# An antibody Fv against an HPr family phosphocarrier protein, position by position

Target, an HPr family phosphocarrier protein from a Clostridiales bacterium: MMIERKVRLHTLNDIKDFIIMAGKYRCDIKVKTRNKIVDGKSMMGIISLVRHQPLTVVAKGEDAVEFAGQLDKSPYKYQ

Starting antibody Fv, VH and VL: VH: EVQLQQSGPELVKPGASVKISCKASGYTSTEYVINWVKQSHGKSLEWIGNIVPEVDFISYNQKFKGKATLTVDKSSTTAYMELRSLTSEDSAVYYCTRFEPLGDIKEYWGQGTTLTVSS VL: DIVMTQSHKFMSTSVGDRVSITCKASQDINSMLAWYQQKPGQSPKLLIYSASERITGVPDRFTGSGSGTDFTFTISSVQAEDLAVYYCQQYFSKVPTFGGGTKLEIK

Predicted complex (target, then binder):
């Protein structure tokens, strides 16, 4: 199952909180914008994308729905 | 221009610990990342870990968990890396880097600290 | 960890030549690749990020290309001061990793 959500990660605290949350799940999490994509658990990777917000979060795997539920409750979700 | 000044070379015996400092000067930003990198003689570069001082976030390469401890003193803009239980395999040049993600992308490197672990 | 392989440890060239250095990733890293230059006795210096984007102030003769697993760093007209070891680095994953380096020697 593949889940997509848009986020705005404006501060280093937002990025830190996102990475800590993503690290709790076993699903494959990617963060992308336009032509670029990184591992959703990569601090330096996500920092390299912050100039081109909003970012798209893509989750694949068994706990992807659970991850999306937590993401939907977060202050940085964009919709 | 930002400069990163690292502490001087260390010659130590196996089993000892060492604490390497990395002091920033010339420009102060609250949003930056400090990385630590190992370069062994005749080998490539290895990422040890990083610290994000503004939010007190620390991440380690699993290879260096238990070996390296990263801290920062925000008031003096000095980052530290402590290496413990030293062996000859820890002999290397160690670099700190400062990555500033906002504005024009900039990455600064310290001059390196040579560590020699010798019996 | 993602293994970054630079197949040539050494390359020899002459001033004015075009030279290309290759880097292969053990898995798809999209375009999350950087190129570093380390001149003799100096710290590494970031030249290129996102596979092809030059850091401000880096001369136009330095270019990067590729995506996925295969990447190339090119110097279009080598200068004497380009004597260095060149490293690729991926920052796609949680743990950034470097290639083994390619030493460019200038005749």
């Amino acid at each position: 199952m593949m889940i997509e959500r848009k986020v705005r990660l404006h501060t280093l605290n937002d990025i830190k909180d996102f990475i800590i949350m993503a690290g709790k799940y076993r699903c494959d999490i990617k963060v992308k914008t336009r032509n670029k994509i990184v591992d959703g658990k990569s601090m330096m990777g996500i920092i390299s994308l912050v100039r081109h917000q909003p970012l798209t979060v893509v989750a694949k795997g068994e706990d992807a729905v659970e991850f999306a539920g937590q993401l939907d409750k977060s202050p940085y979700k964009y919709q | 221009e930002v400069q990163l000044q690292q502490s001087g070379p260390e010659l130590v015996k196996p089993g000892a610990s060492v604490k390497i400092s990395c002091k920033a000067s010339g420009y102060t930003s609250t949003e930056y990342v400090i990385n630590w990198v190992k370069q062994s003689h005749g080998k490539s570069l290895e990422w040890i870990g990083n610290i994000v001082p503004e939010v007190d976030f620390i991440s380690y390469n699993q290879k260096f968990k238990g070996k390296a401890t990263l801290t920062v003193d925000k008031s003096s803009t000095t980052a530290y890396m402590e290496l413990r239980s030293l062996t000859s395999e820890d002999s290397a040049v160690y670099y700190c880097t400062r990555f500033e993600p906002l504005g024009d992308i900039k990455e600064y490197w310290g001059q390196g600290t040579t560590l020699t672990v010798s019996s | 960890d993602i293994v970054m392989t630079q197949s040539h440890k050494f390359m020899s060239t002459s001033v004015g030549d075009r030279v290309s250095i290759t880097c292969k990733a053990s898995q798809d890293i999209n375009s999350m690749l950087a190129w570093y230059q380390q001149k003799p006795g100096q710290s590494p210096k970031l030249l290129i990020y996102s596979a092809s984007e030059r850091i401000t102030g880096v001369p136009d003769r330095f270019t990067g290309s590729g995506s996925g697993t295969d990447f190339t760093f090119t110097i279009s007209s080598v200068q004497a001061e380009d004597l260095a070891v060149y490293y690729c680095q991926q920052y796609f994953s949680k743990v950034p990793t470097f290639g083994g380096g390619t030493k460019l020697e200038i005749k």

HPr proteins carry phosphate in bacterial sugar uptake. The site on this one combined a greasy patch, built from helix residues Leu12, Ile19, Ile20, Met43, Met44 and Ile47, with a more polar edge that included Lys36, Asp39, Ser42 and Arg51. In the starting design, the heavy chain covered most of the greasy patch, while the light chain lay along the strand residues Ile37, Val38 and Asp39 and reached Ser42 and Ser48.

Every structure and every verdict here was computed; nothing was tested at the bench. Binder residues carry the prefix H: or L:, numbered sequentially along each chain, and residues without a prefix belong to the target. Each mutant was built on the running best, and its mutation was kept only if it came out ahead.

## The third loops of both chains

The first mutant carried H:Leu102→Glu in CDR-H3, and it came out far behind in the prediction. H:Leu102 had made no steady contact with the target, and the mutant gave no reliable modelled placement, so contacts cannot explain the loss. Putting a charge where a nonpolar side chain had been may have disturbed the loop.

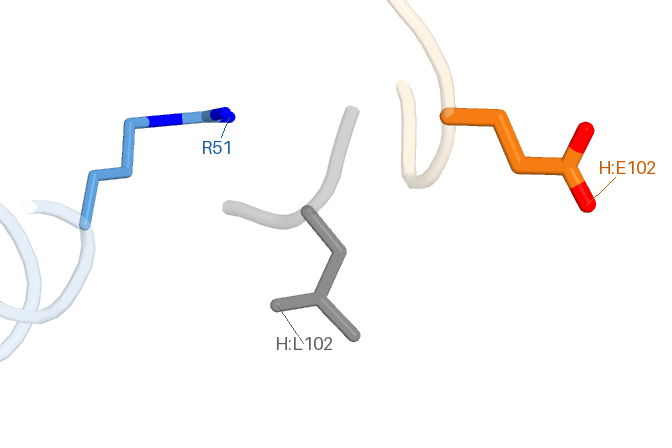
H:Leu102→Glu laid onto the earlier design's pose near target Arg51, with the old side chain gray, the new one orange and the target blue. Only one of the repeated predictions is pictured each time, with dashes for its possible hydrogen bonds; the description keeps to bonds found in a majority of the models.

In CDR-L3, L:Phe92→Pro was predicted to impair binding. L:Phe92 had packed against Lys30, Ile37, Val38 and Asp39, and its backbone shared a hydrogen bond with that of Asp39. With proline, no trustworthy pose emerged. Proline has no aromatic ring to cover those residues, which probably contributed.

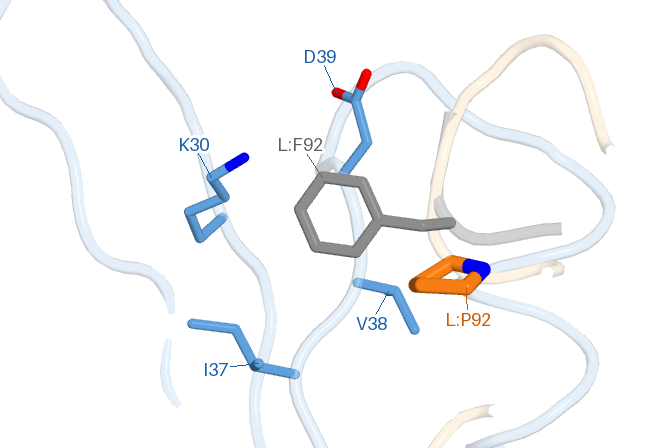
L:Phe92→Pro beside target residues Lys30, Ile37, Val38 and Asp39.

Four residues further along the same loop, L:Pro96→Leu was expected to help greatly, and it became the running best. L:Pro96 had touched nothing steadily, whereas L:Leu96 packed on Met44. H:Val52 also gained Met43 and H:Phe57 gained Ile19, while the salt bridge from L:Glu53 to Lys36 disappeared. The likely reason is that a flexible nonpolar side chain suits a greasy methionine.

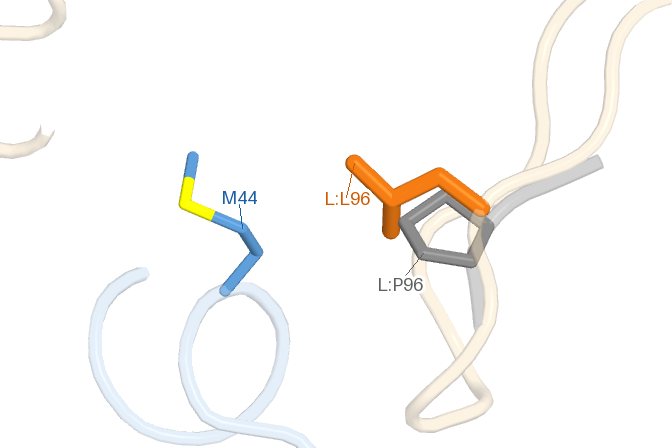
L:Pro96→Leu beside target residue Met44.

With L:Tyr91→Trp, the modelled interface deteriorated. The backbone hydrogen bond to Ser42 and the packing on Ser48 both survived, and tryptophan even added a contact with Met44. The contacts therefore do not account for the result, though the larger ring system may have fitted poorly.

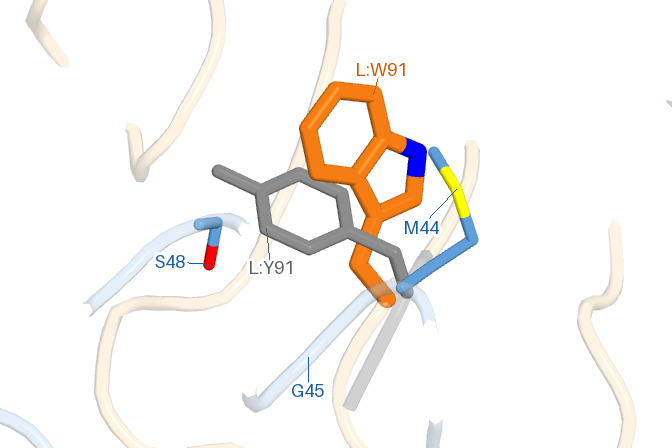
L:Tyr91→Trp beside target residues Met44, Gly45 and Ser48.

Back in CDR-H3, H:Pro101→Phe came out ahead in the prediction and was carried forward. H:Pro101 had packed on Ile47 and made a backbone hydrogen bond to Arg51. H:Phe101 gave up that bond but packed on both Leu12 and Ile47, and nearby H:Glu54 also came to rest on Leu12. A large aromatic ring covering more nonpolar surface plausibly outweighed the lost hydrogen bond.

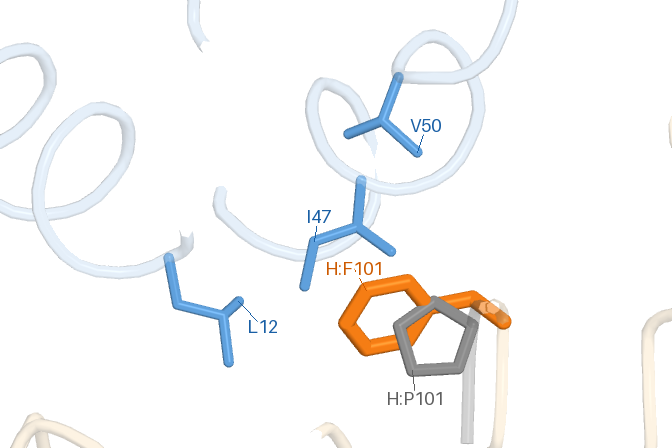
H:Pro101→Phe beside target residues Leu12, Ile47 and Val50.

H:Phe99→Tyr, two positions earlier, was predicted to leave binding about where it was, so phenylalanine stayed. The original ring had packed on Met44 and Ile47, and tyrosine kept only Met44. Perhaps the loss mattered little because H:Phe101 still covered Ile47.

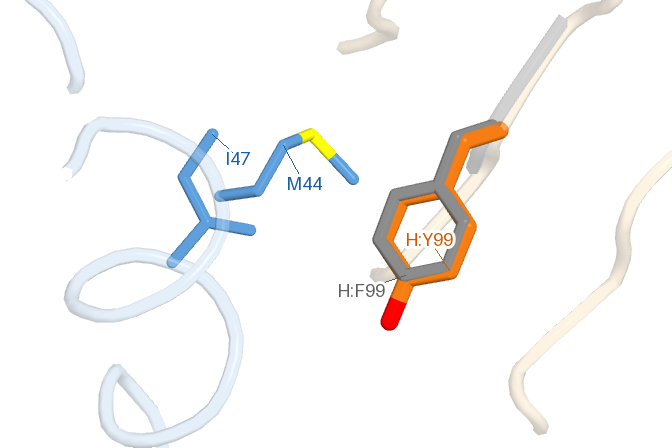
H:Phe99→Tyr beside target residues Met44 and Ile47.

## The first two heavy-chain loops and the light-chain strand contact

In CDR-H2, H:Val55→Leu was expected neither to help nor to hurt noticeably, and it was not kept. Valine and leucine packed on the same three residues, Leu12, Asn13 and Lys16. Around them, H:Glu31 gained a hydrogen bond to the backbone of Leu12, H:Val33 reached Leu12 and H:Phe101 reached Val50, while H:Glu54 lost Leu12. One nonpolar side chain had replaced another, which fits the small effect.

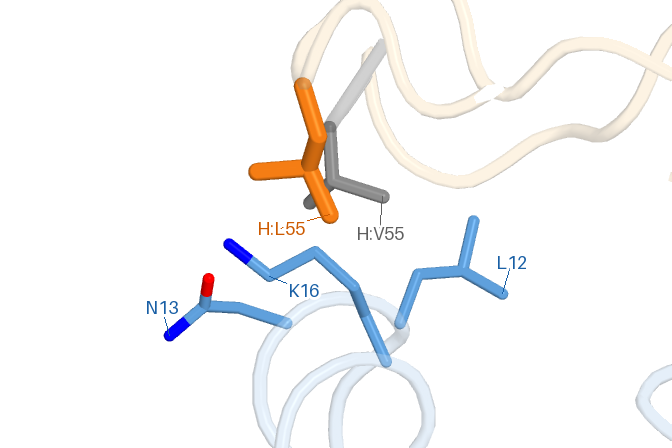
H:Val55→Leu beside target residues Leu12, Asn13 and Lys16.

L:Phe92→Tyr came out level with the running best and was set aside. Tyrosine let go of Lys30 but still packed on Ile37, Val38 and Asp39, and the backbone pairing with Asp39 held. Since the aromatic ring remained, a similar prediction is unsurprising.

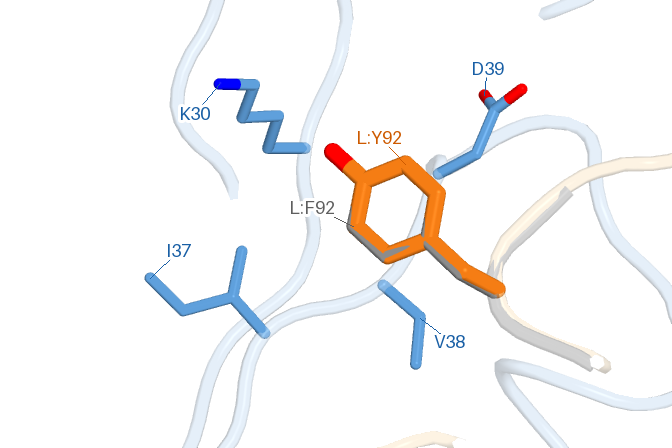
L:Phe92→Tyr beside target residues Lys30, Ile37, Val38 and Asp39.

In CDR-H1, H:Glu31→Leu was predicted to impair binding severely. H:Glu31 had packed on Leu12, yet the leucine mutant yielded no dependable pose. A nonpolar side chain might have been thought a natural partner for Leu12, so the old contact does not explain the fall; loss of the negative charge is one possible cause.

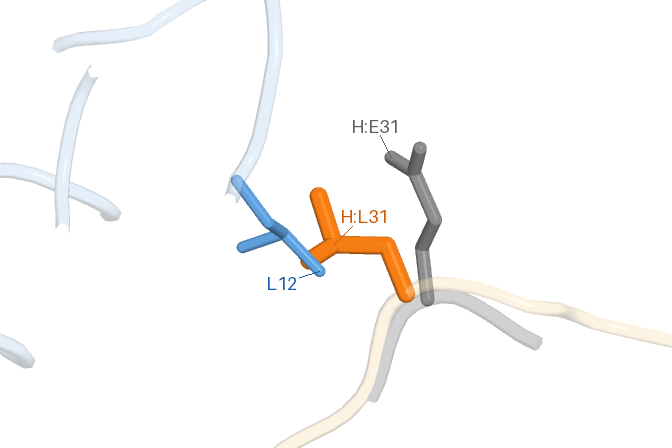
H:Glu31→Leu laid onto the earlier design's pose beside target residue Leu12.

The modelled interface also deteriorated with L:Ser93→Gly in CDR-L3. The backbone hydrogen bond to Ser42 persisted, and the only recorded loss was distant, where H:Phe57 no longer packed on Ile20. Glycine's extra backbone flexibility may have cost something, but the contacts do not settle the matter.

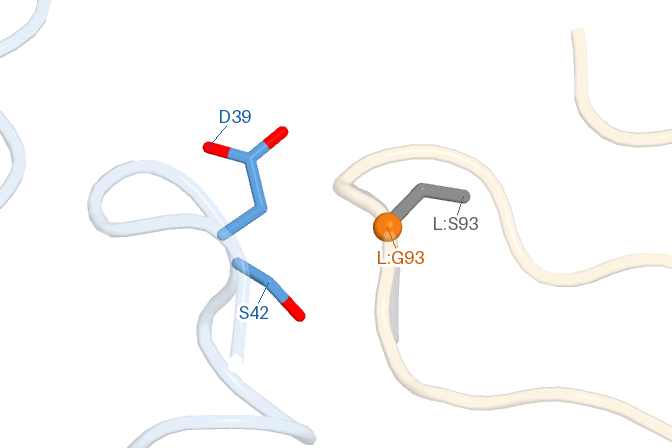
L:Ser93→Gly beside target residues Asp39 and Ser42.

H:Phe57→Val, in CDR-H2, fell far behind in the prediction. Phenylalanine had packed on Lys16, Ile20 and Met43; valine kept only Lys16. A new backbone hydrogen bond from H:Val55 to Lys16 and a contact between L:Lys94 and Ser42 did not make up the difference. Valine is probably too small to cover this part of the greasy patch.

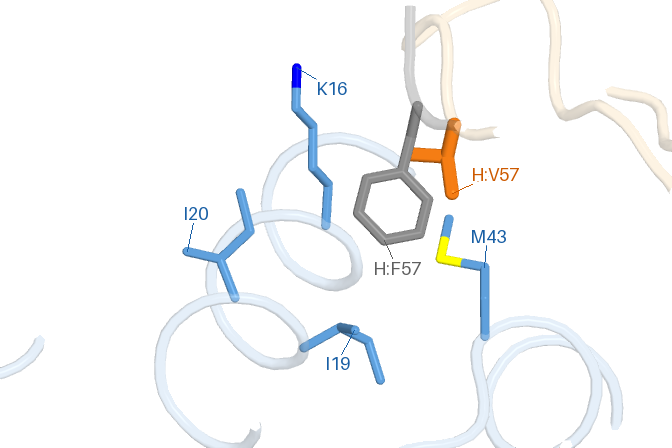
H:Phe57→Val beside target residues Lys16, Ile19, Ile20 and Met43.

## The lysine edge and the surrounding loops

L:Glu53→Ser, in CDR-L2, was expected to make no clear difference, and glutamate was retained. In the running best, L:Glu53 again formed a salt bridge with Lys36; serine touched nothing steadily. That charge pairing, though chemically sensible, seems to have contributed little, perhaps because it sat at a polar edge.

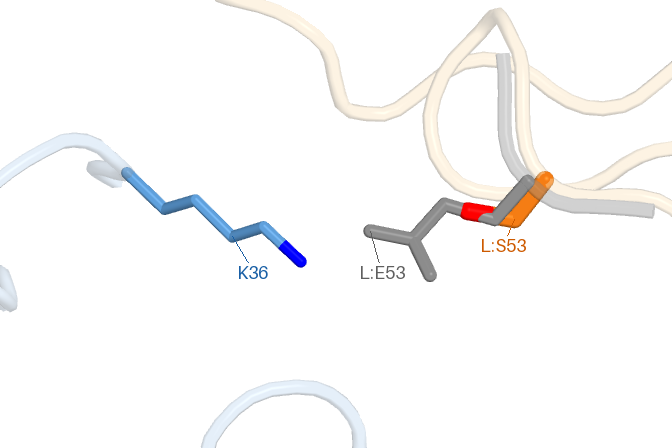
L:Glu53→Ser beside target residue Lys36.

L:Met32→Leu, in CDR-L1, was predicted to hurt binding badly. Methionine had packed on Lys36 and Val38, and leucine held only Val38. Leucine's shorter reach may explain the missing lysine contact, although one lost contact seems a thin explanation for so large a drop.

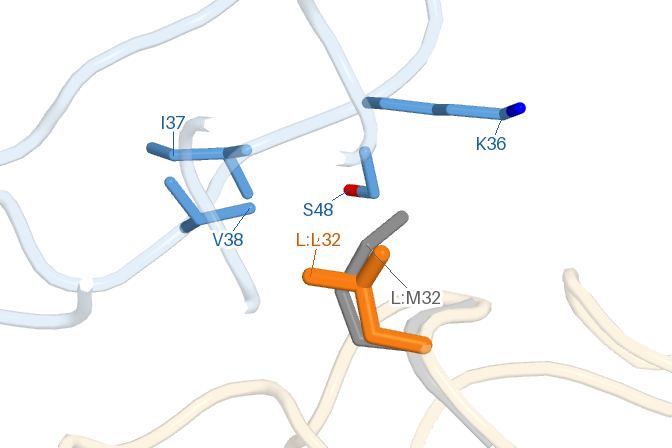
L:Met32→Leu beside target residues Lys36, Ile37, Val38 and Ser48.

A second substitution at position 55 of the heavy chain, H:Val55→Ile, came out behind in the prediction. Isoleucine kept Leu12, Asn13 and Lys16 and added a backbone hydrogen bond to Lys16, but H:Phe57 lost Ile20. Extra bulk may have disturbed that neighbour, yet the similarly sized leucine had not been penalized, so the cause remains uncertain.

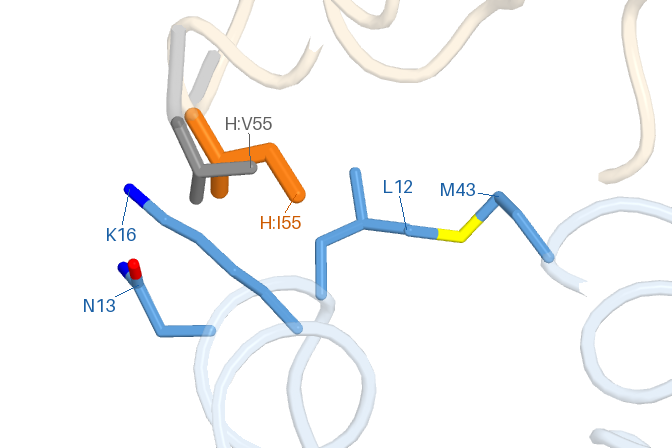
H:Val55→Ile beside target residues Leu12, Asn13, Lys16 and Met43.

For L:Lys94→His in CDR-L3, the prediction barely moved, and lysine remained. L:Lys94 had only brushed Asp39, Lys41 and Ser42. Histidine formed a hydrogen bond to Asp39 and packed on Lys41 and Ser42, while L:Tyr91 gained Met44. These added contacts brought no visible benefit, possibly because they were mostly polar and peripheral.

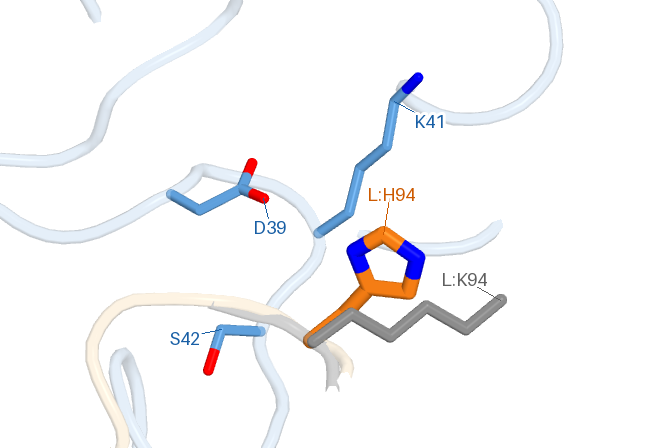
L:Lys94→His beside target residues Asp39, Lys41 and Ser42.

L:Tyr91→Phe was predicted to improve binding, and it became the running best. Tyrosine had packed on Ser48; phenylalanine packed on Ser48 and Met44, and its backbone paired with that of Gly45. Tryptophan had also reached Met44 and had fared worse, so that contact alone is not the answer. A less polar ring of nearly unchanged size is the more plausible reason.

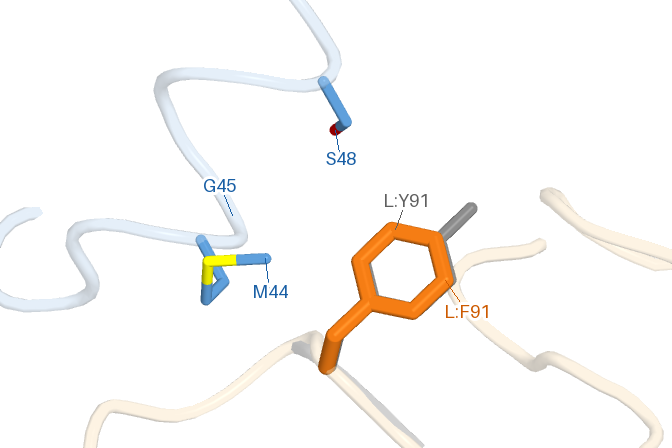
L:Tyr91→Phe beside target residues Met44, Gly45 and Ser48.

H:Glu31→Asp came out roughly even with the running best and was not adopted. Both side chains packed on Leu12. Unlike leucine, aspartate preserved the negative charge, which is consistent with the charge mattering here.

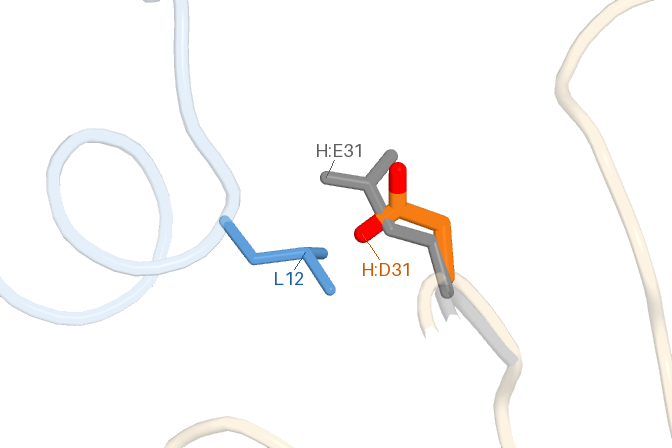
H:Glu31→Asp beside target residue Leu12.

## The resulting design

The overall best design carried L:Pro96→Leu, H:Pro101→Phe and L:Tyr91→Phe, and it was predicted to bind far better than the starting antibody.

Final antibody Fv, VH and VL: VH: EVQLQQSGPELVKPGASVKISCKASGYTSTEYVINWVKQSHGKSLEWIGNIVPEVDFISYNQKFKGKATLTVDKSSTTAYMELRSLTSEDSAVYYCTRFEFLGDIKEYWGQGTTLTVSS VL: DIVMTQSHKFMSTSVGDRVSITCKASQDINSMLAWYQQKPGQSPKLLIYSASERITGVPDRFTGSGSGTDFTFTISSVQAEDLAVYYCQQFFSKVLTFGGGTKLEIK

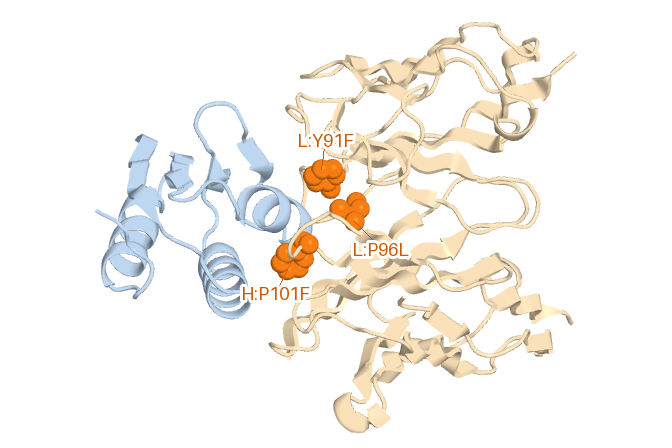
The whole final complex, with the target pale blue, the binder pale orange and the side chains that differ from the start shown as orange spheres.

## What this target wants from a binder

The predictions favor nonpolar cover over the helix patch. Met44 was best served by leucine at L:96 and phenylalanine at L:91, where both tyrosine and tryptophan trailed. Phenylalanine at H:101 suited Leu12 and Ile47 better than proline did. H:57 appears to need a large aromatic side chain for Ile20 and Met43, since valine failed there.

Along the strand, L:92 wants an aromatic ring, either phenylalanine or tyrosine, and not proline. Methionine is favored over leucine at L:32, and serine over glycine at L:93, though the reasons are less clear. H:31 is best kept acidic, and a negative charge is best avoided at H:102.

Other positions looked more forgiving. H:99 accepted phenylalanine or tyrosine, and H:55 accepted valine or leucine but not isoleucine. Changes at L:53 and L:94 scarcely mattered, which suggests that polar contacts at the edge count for less than a well-filled greasy centre.